Scientist: The target is the bacterial hydrogenase assembly protein HypC: MCLAIPAKIININKNIAEVESLGVKKEIDISLTPDVKKGNFVIVHAGFAIQIIDKEDAVSIQNYWKEYLDEK

The starting design is a 94-residue minibinder: SPPLSPREQARLKFELYNYYIVYRILKKVLIRLKRRKAELEASEEEDEEDIKETEKLIEKVEEMLKETREEMDELMEEMEKHGVKPNPPLLRYL

Here is the predicted structure of the unmutated complex.
């Protein structure tokens, strides 16, 4: 399922970043978002960071995900 | 076939909205990459490696757009089959 999930940038090495999303760490390609910095939030799709978003937007999107996942 | 539960309906709506967000973002990314490619091609300093790398990224994003559109079309067909209407997009916050 290739859904847009917010992730926080933990570490960057060239075009690869370690991110944390929903309690899980993984590596993604940041070639599409070259201005990203450690601590930024990004939207991840297909193994790429596709957009840098601010923390408030990331929280908003996470709330929609939590509501969806917790629905009975 | 039995009607979809409220939870199943909500899942379809959420997934379609999520793909819609991804699609819109990828369209903007593609425009930015094509603009960058044109800028590199117009530069007096020929930077063939950067042009080729940008072209590879364009191709990847075009593939993502195609796949995302196909998923959206399939979801819309399923929603129509079951009489499920899409939620309004939340694009004003992105």
């Amino acid at each position: 399922m290739c859904l847009a999930i917010p992730a926080k940038i933990i570490n960057i090495n060239k075009n690869i970043a370690e991110v944390e999303s929903l309690g899980v760490k993984k590596e993604i390609d940041i070639s599409l978002t070259p201005d990203v910095k450690k601590g930024n939030f990004v939207i991840v799709h297909a193994g790429f960071a596709i957009q840098i978003i601010d923390k408030e937007d990331a929280v908003s999107i996470q709330n929609y995900w939590k509501e969806y996942l917790d629905e009975k | 076939s039995p009607p979809l539960s409220p939870r199943e309906q909500a899942r379809l709506k959420f997934e379609l909205y999520n793909y819609y967000i991804v699609y819109r973002i990828l369209k903007k990314v593609l425009i930015r990459l094509k603009r960058r490619k044109a800028e590199l091609e117009a530069s007096e300093e020929e930077d063939e490696e950067d042009i080729k790398e940008t072209e590879k990224l364009i191709e990847k994003v075009e593939e993502m757009l195609k796949e995302t559109r196909e998923e959206m079309d399939e979801l819309m067909e399923e929603m129509e089959k079951h009489g499920v209407k899409p939620n309004p997009p939340l694009l004003r916050y992105l």

How does it sit?

Colleague: All the structures and binding outcomes here are computed rather than measured. Along the binder's first helix, F14 lies against the target's aromatic Y64, W65 and Y68, and N18 hydrogen-bonds to the backbone of target A4. Binder V22 meets target H45, while binder I25, L26 and V29 cover a hydrophobic patch around target I50 and L32. From the second helix, L57 and V61 also reach target L32, and M64 rests on target H45, A46 and F48.

Scientist: What happens with N18->Y + Y93->N in the binder?

Colleague: It comes out about level in the prediction, so the start remains the running best. Tyrosine still touches target A4 but gives up the backbone hydrogen bond and the contact with target L3. Position 93, in the third helix, had little contact to lose. A new hydrogen bond from binder T68 to target H45 may compensate.

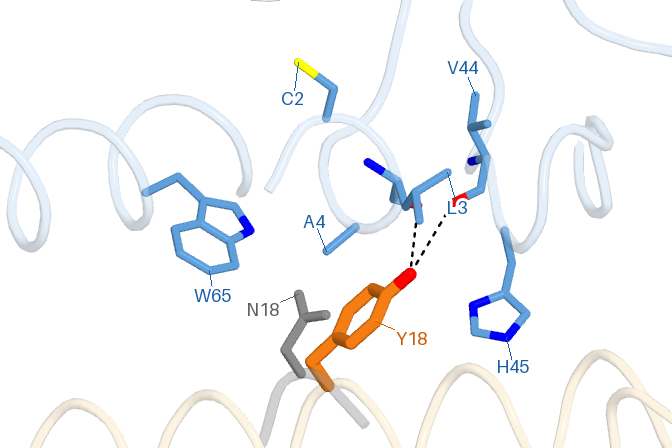
N18->Y near target L3, A4 and W65, with the old side chain gray, the new one orange and target residues blue. Dashes in these pictures mark polar contacts in a single prediction; some don't hold up in repeat predictions, and the text doesn't count them.

Scientist: And E15->P + V61->K?

Colleague: The modelled interface deteriorates sharply, and the binder has no reliable placement. V61 lay against target L32, where a charged lysine is probably costly to bury. E15 only grazed the target, but proline could disrupt the first helix. Either replacement might be responsible.

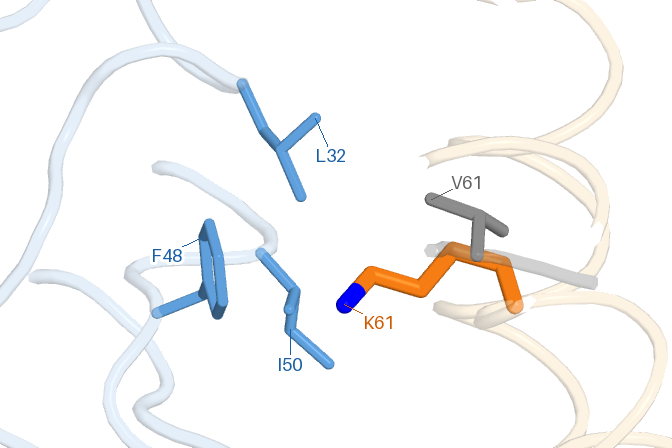
V61->K beside target L32, F48 and I50.

Scientist: How does A10->V + N18->Q + M64->Y fare?

Colleague: It falls far behind in the prediction. The longer Q18 touches target L3 and W65 but misses the A4 backbone. Tyrosine at 64 keeps target A46 and F48 while losing H45, and V10 makes no lasting contact. Since the A4 bond was lost earlier without clear cost, I suspect the rigid ring fits less well than flexible methionine, though nothing isolates it.

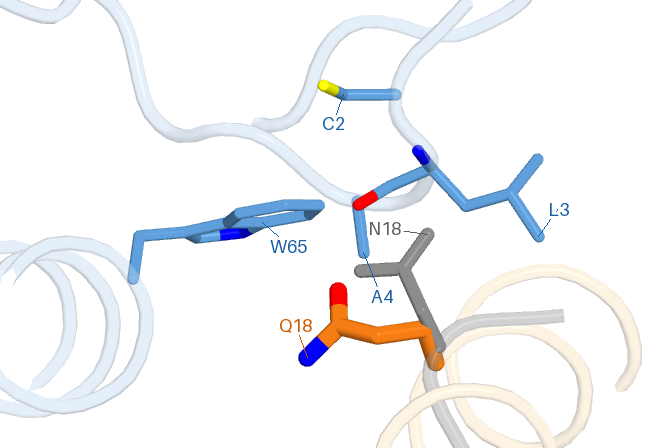
N18->Q among target C2, L3, A4 and W65.

Scientist: What about R7->K + A10->S + L90->K?

Colleague: The prediction hardly moves, and the variant is set aside. Binder R7 touched target E71, A10 skimmed target Y68, and L90, in the third helix, met target Y64. None of the new side chains holds a contact, suggesting that these peripheral interactions contribute little.

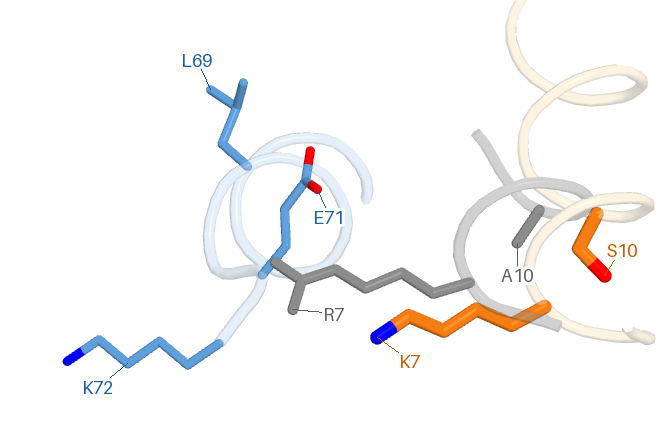
R7->K and A10->S near target L69, E71 and K72.

Scientist: What does I25->W + M64->R do?

Colleague: It comes out far behind, with no dependable predicted arrangement. Binder I25 fitted against target I43, I50 and Q51, where tryptophan may be too bulky. Arginine brings a positive charge where methionine covered target H45, A46 and F48. Both explanations are inferences from the old contacts.

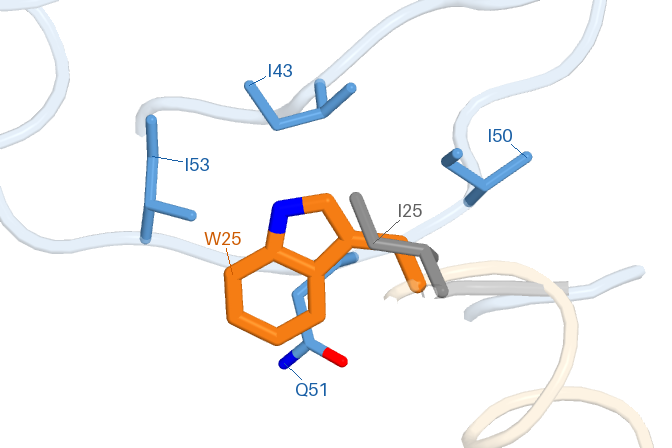
I25->W with target I43, I50, Q51 and I53.

Scientist: And Y19->N + V29->I?

Colleague: The modelled interface holds about steady, so the start stays. The larger I29 keeps target L32 and adds I50, but binder L26 loses its own contact with I50. Contacts with target I43 and Y68 also go, and binder N19 merely brushes target C2. Packing seems to be redistributed without net benefit.

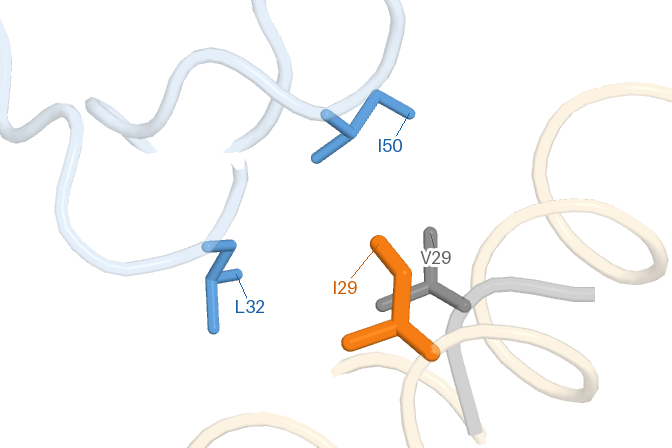
V29->I beside target L32 and I50.

Scientist: How about I25->E + L33->V + M64->V?

Colleague: There is a large deterioration, and the modelled complex becomes uncertain. Glutamate puts a charge where I25 met the target's hydrophobic I43 and I50, and valine may be too short to replace M64 against target F48. Binder L33 had only a glancing contact with target L32, making it a less likely cause.

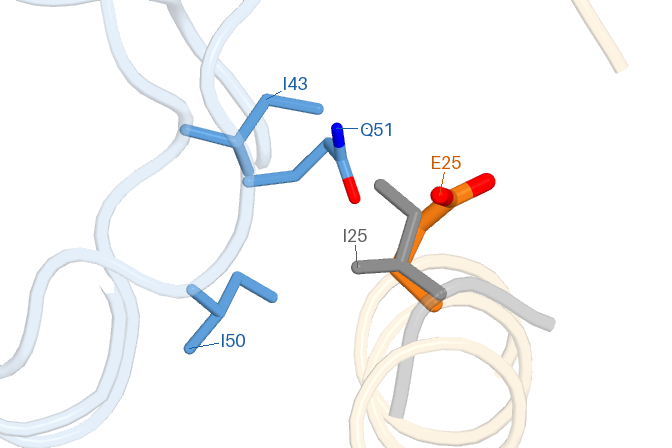
I25->E with target I43, I50 and Q51.

Scientist: What comes of R7->D + I25->H + L26->I?

Colleague: This lands far behind in the prediction, without a trustworthy placement. Histidine is more polar than I25, isoleucine changes the branching where L26 met target I50, and aspartate could repel target E71. Every variant replacing I25 loses a reliable placement, which points to that residue, although other replacements always accompany it.

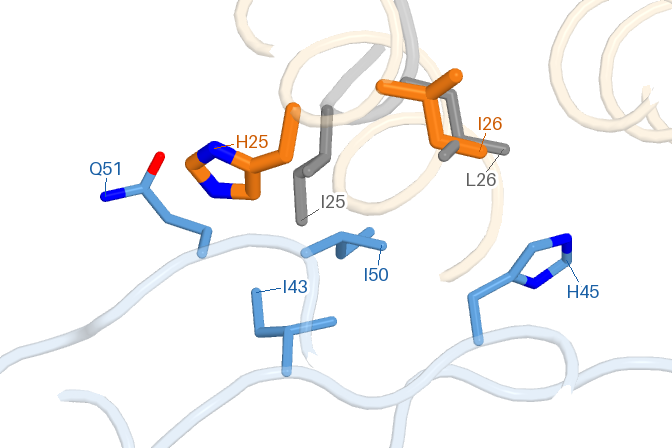
I25->H and L26->I near target I43, H45, I50 and Q51.

Scientist: And R7->Q + F14->L?

Colleague: The prediction is roughly a tie, and neither is kept. Glutamine lets go of target E71. Leucine retains target W65 and Y68 while losing Y64, so a smaller hydrophobic side chain appears adequate against these rings.

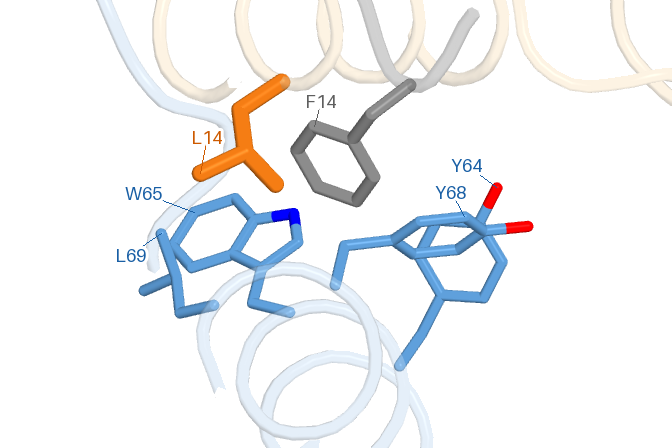
F14->L beside target Y64, W65, Y68 and L69.

Scientist: What about E15->P + V22->L + L26->F?

Colleague: The modelled interface deteriorates greatly. Position 26 trades target I50 for H45, L22 adds target A4, and P15 touches target M1. New contacts form elsewhere, but binder R32 loses its hydrogen bond to the backbone of target L32. Proline and two larger side chains may shift how the first helix sits.

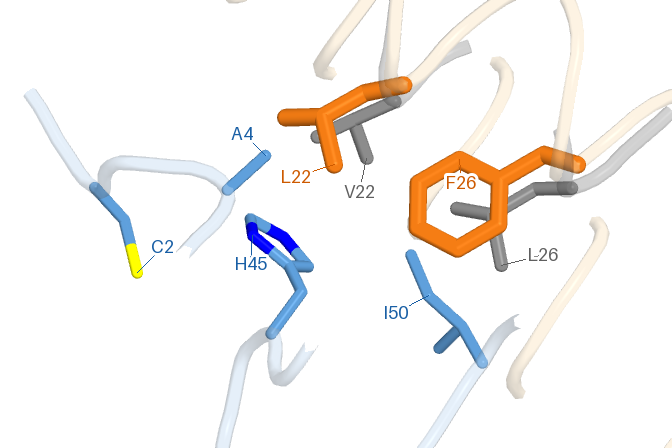
V22->L and L26->F with target C2, A4, H45 and I50.

Scientist: How does F14->M + Y19->V + L94->S compare?

Colleague: It is about even in the prediction, leaving the start as the running best. Methionine keeps target Y64 and W65 but loses Y68, again suggesting some freedom among hydrophobic residues at 14. Neither V19 nor S94, at the binder's tail, makes a stable contact.

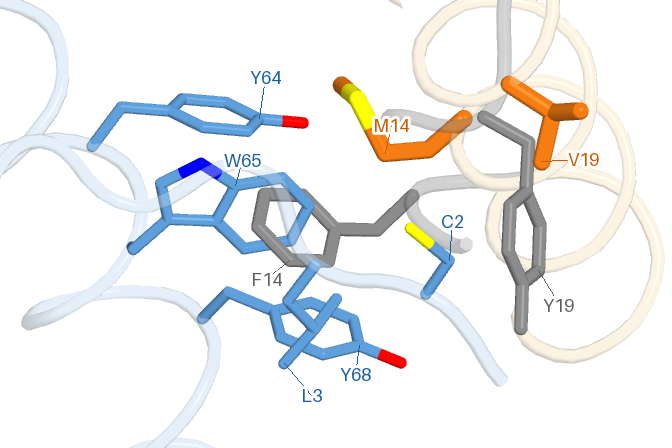
F14->M and Y19->V near target C2, L3, Y64, W65 and Y68.

Scientist: And V22->A + T68->D?

Colleague: It comes out ahead in the prediction and becomes the running best. Binder T68, in the second helix, scarcely reached target H45, whereas aspartate lies against it and forms a hydrogen bond. A carboxylate is a good acceptor for histidine's ring NH. A22 still touches that histidine, and its smaller size may make room. Binder E15 and Y19 also gain contacts near the target's amino terminus, while I25 loses target I43. The two replacements' contributions cannot be separated.

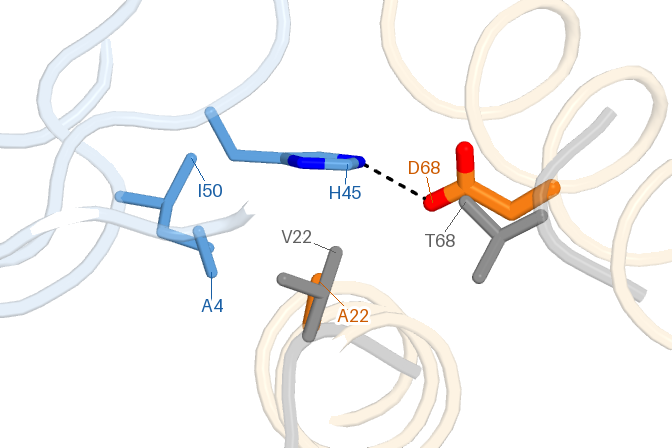
V22->A and T68->D with target A4, H45 and I50.

Scientist: On that design, what does F14->L + M64->E do?

Colleague: The modelled interface deteriorates, so both are dropped. L14 keeps all three aromatic partners. Glutamate gains a hydrogen bond to target H45 but leaves target F48, and binder N18 loses its bond to target A4. Leucine was tolerated earlier, so the likelier cause is exchanging hydrophobic cover for another negative charge near binder D68.

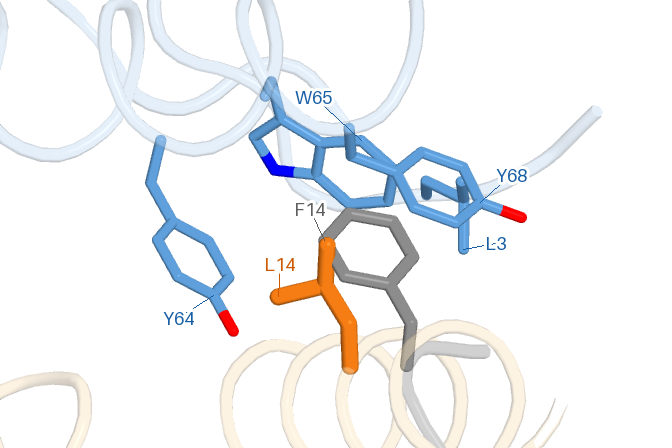
F14->L among target L3, Y64, W65 and Y68.

Scientist: What about A10->R + Y19->T + I21->T?

Colleague: The modelled interface improves, and all three join the running best. Where alanine had no lasting contact, the long, positive R10 forms a salt bridge with target E71. T19 gives up most of tyrosine's contacts with target M1, C2, L3 and H45, including a hydrogen bond to the C2 backbone, while the binder's own E71 picks up target M1. Position 21 has no steady partner before or after. The salt bridge is a plausible source of the gain, but it isn't isolated.

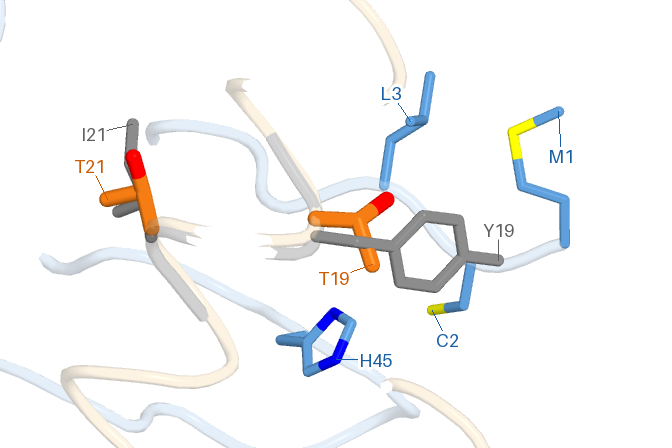
Y19->T and I21->T near target M1, C2, L3 and H45.

Scientist: How does F14->K + L57->A fare?

Colleague: The prediction puts it far behind the running best. Lysine still lies along target Y64, W65 and Y68, but brings a charge to a site that accepted hydrophobic residues. Alanine loses most of L57's contact with target S31 and L32. Buried charge, lost packing or both could explain it.

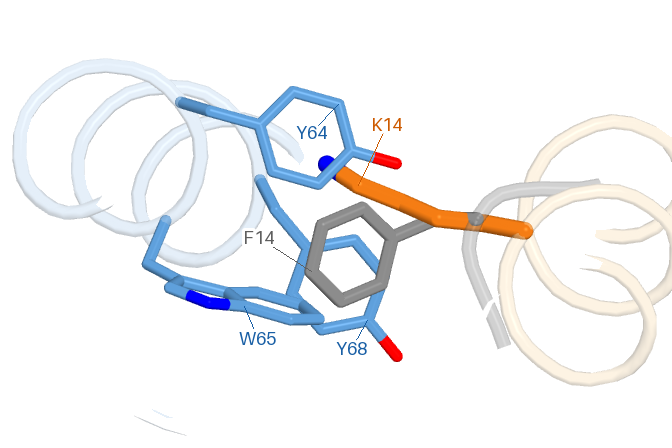
F14->K beside target Y64, W65 and Y68.

Scientist: And R7->K + E62->K?

Colleague: The modelled interface is about as good as before, and the variant isn't retained. In the running best, R7 hydrogen-bonds to the backbones of target E71 and K72. Lysine touches both but keeps only the E71 bond. Position 62, in the second helix, has no lasting target contact with either charge.

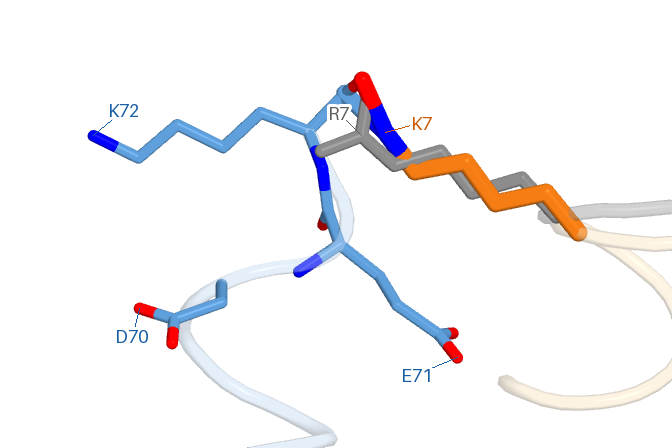
R7->K near target D70, E71 and K72.

Scientist: What about R7->K + K52->R?

Colleague: It comes out about level in the prediction, so the running best stands. Here K7 only skims target E71, and position 52, in the second helix, stays out of the interface. Losing both backbone bonds at little cost suggests that they are dispensable.

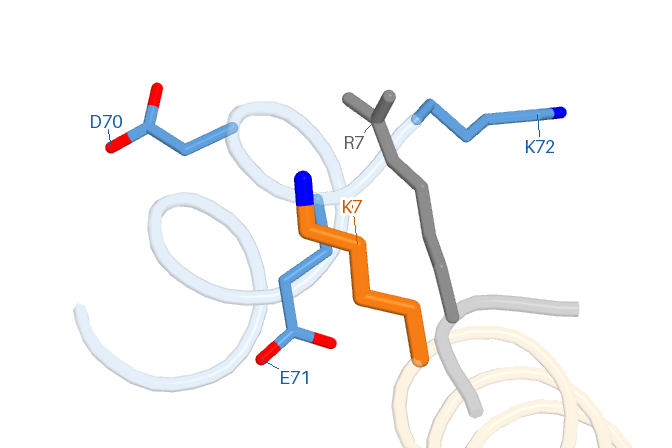
R7->K with target D70, E71 and K72.

Scientist: Which design is best overall?

Colleague: The one carrying A10->R + Y19->T + I21->T + V22->A + T68->D. It comes out ahead of the start, with a confidently predicted interface: SPPLSPREQRRLKFELYNTYTAYRILKKVLIRLKRRKAELEASEEEDEEDIKETEKLIEKVEEMLKEDREEMDELMEEMEKHGVKPNPPLLRYL

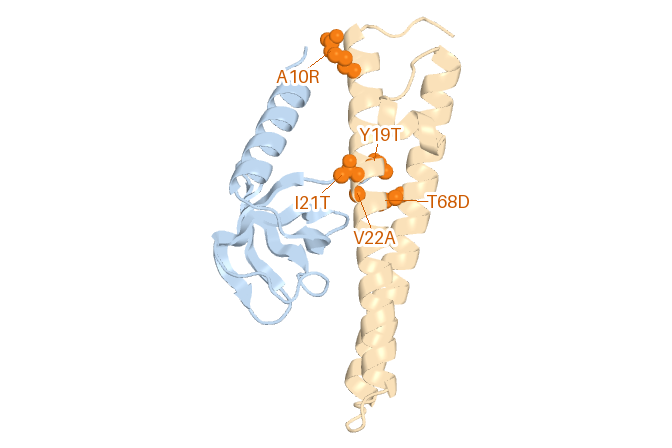
The whole final complex, with the target pale blue, the binder pale orange and side chains that differ from the start as orange spheres.

Scientist: So what does this target want from a binder?

Colleague: The predictions favor hydrophobic cover of target L32, F48 and I50, supplied by binder I25, L26, V29, L57, V61 and M64. Position 14 suits a hydrophobic residue against the target's aromatic rings, with phenylalanine, leucine and methionine all accommodated. At target H45, they favor a small residue at 22 together with aspartate at 68. At the edge, they favor arginine at 10 reaching target E71, accompanied by threonines at 19 and 21, while position 7 is fairly forgiving.

They disfavor proline within the first helix, charge at 14, 25, 61 or 64, bulky rings at 25, 26 or 64, and shortening 57 or 64. These preferences all come from combined replacements, so each single-position lesson remains an inference.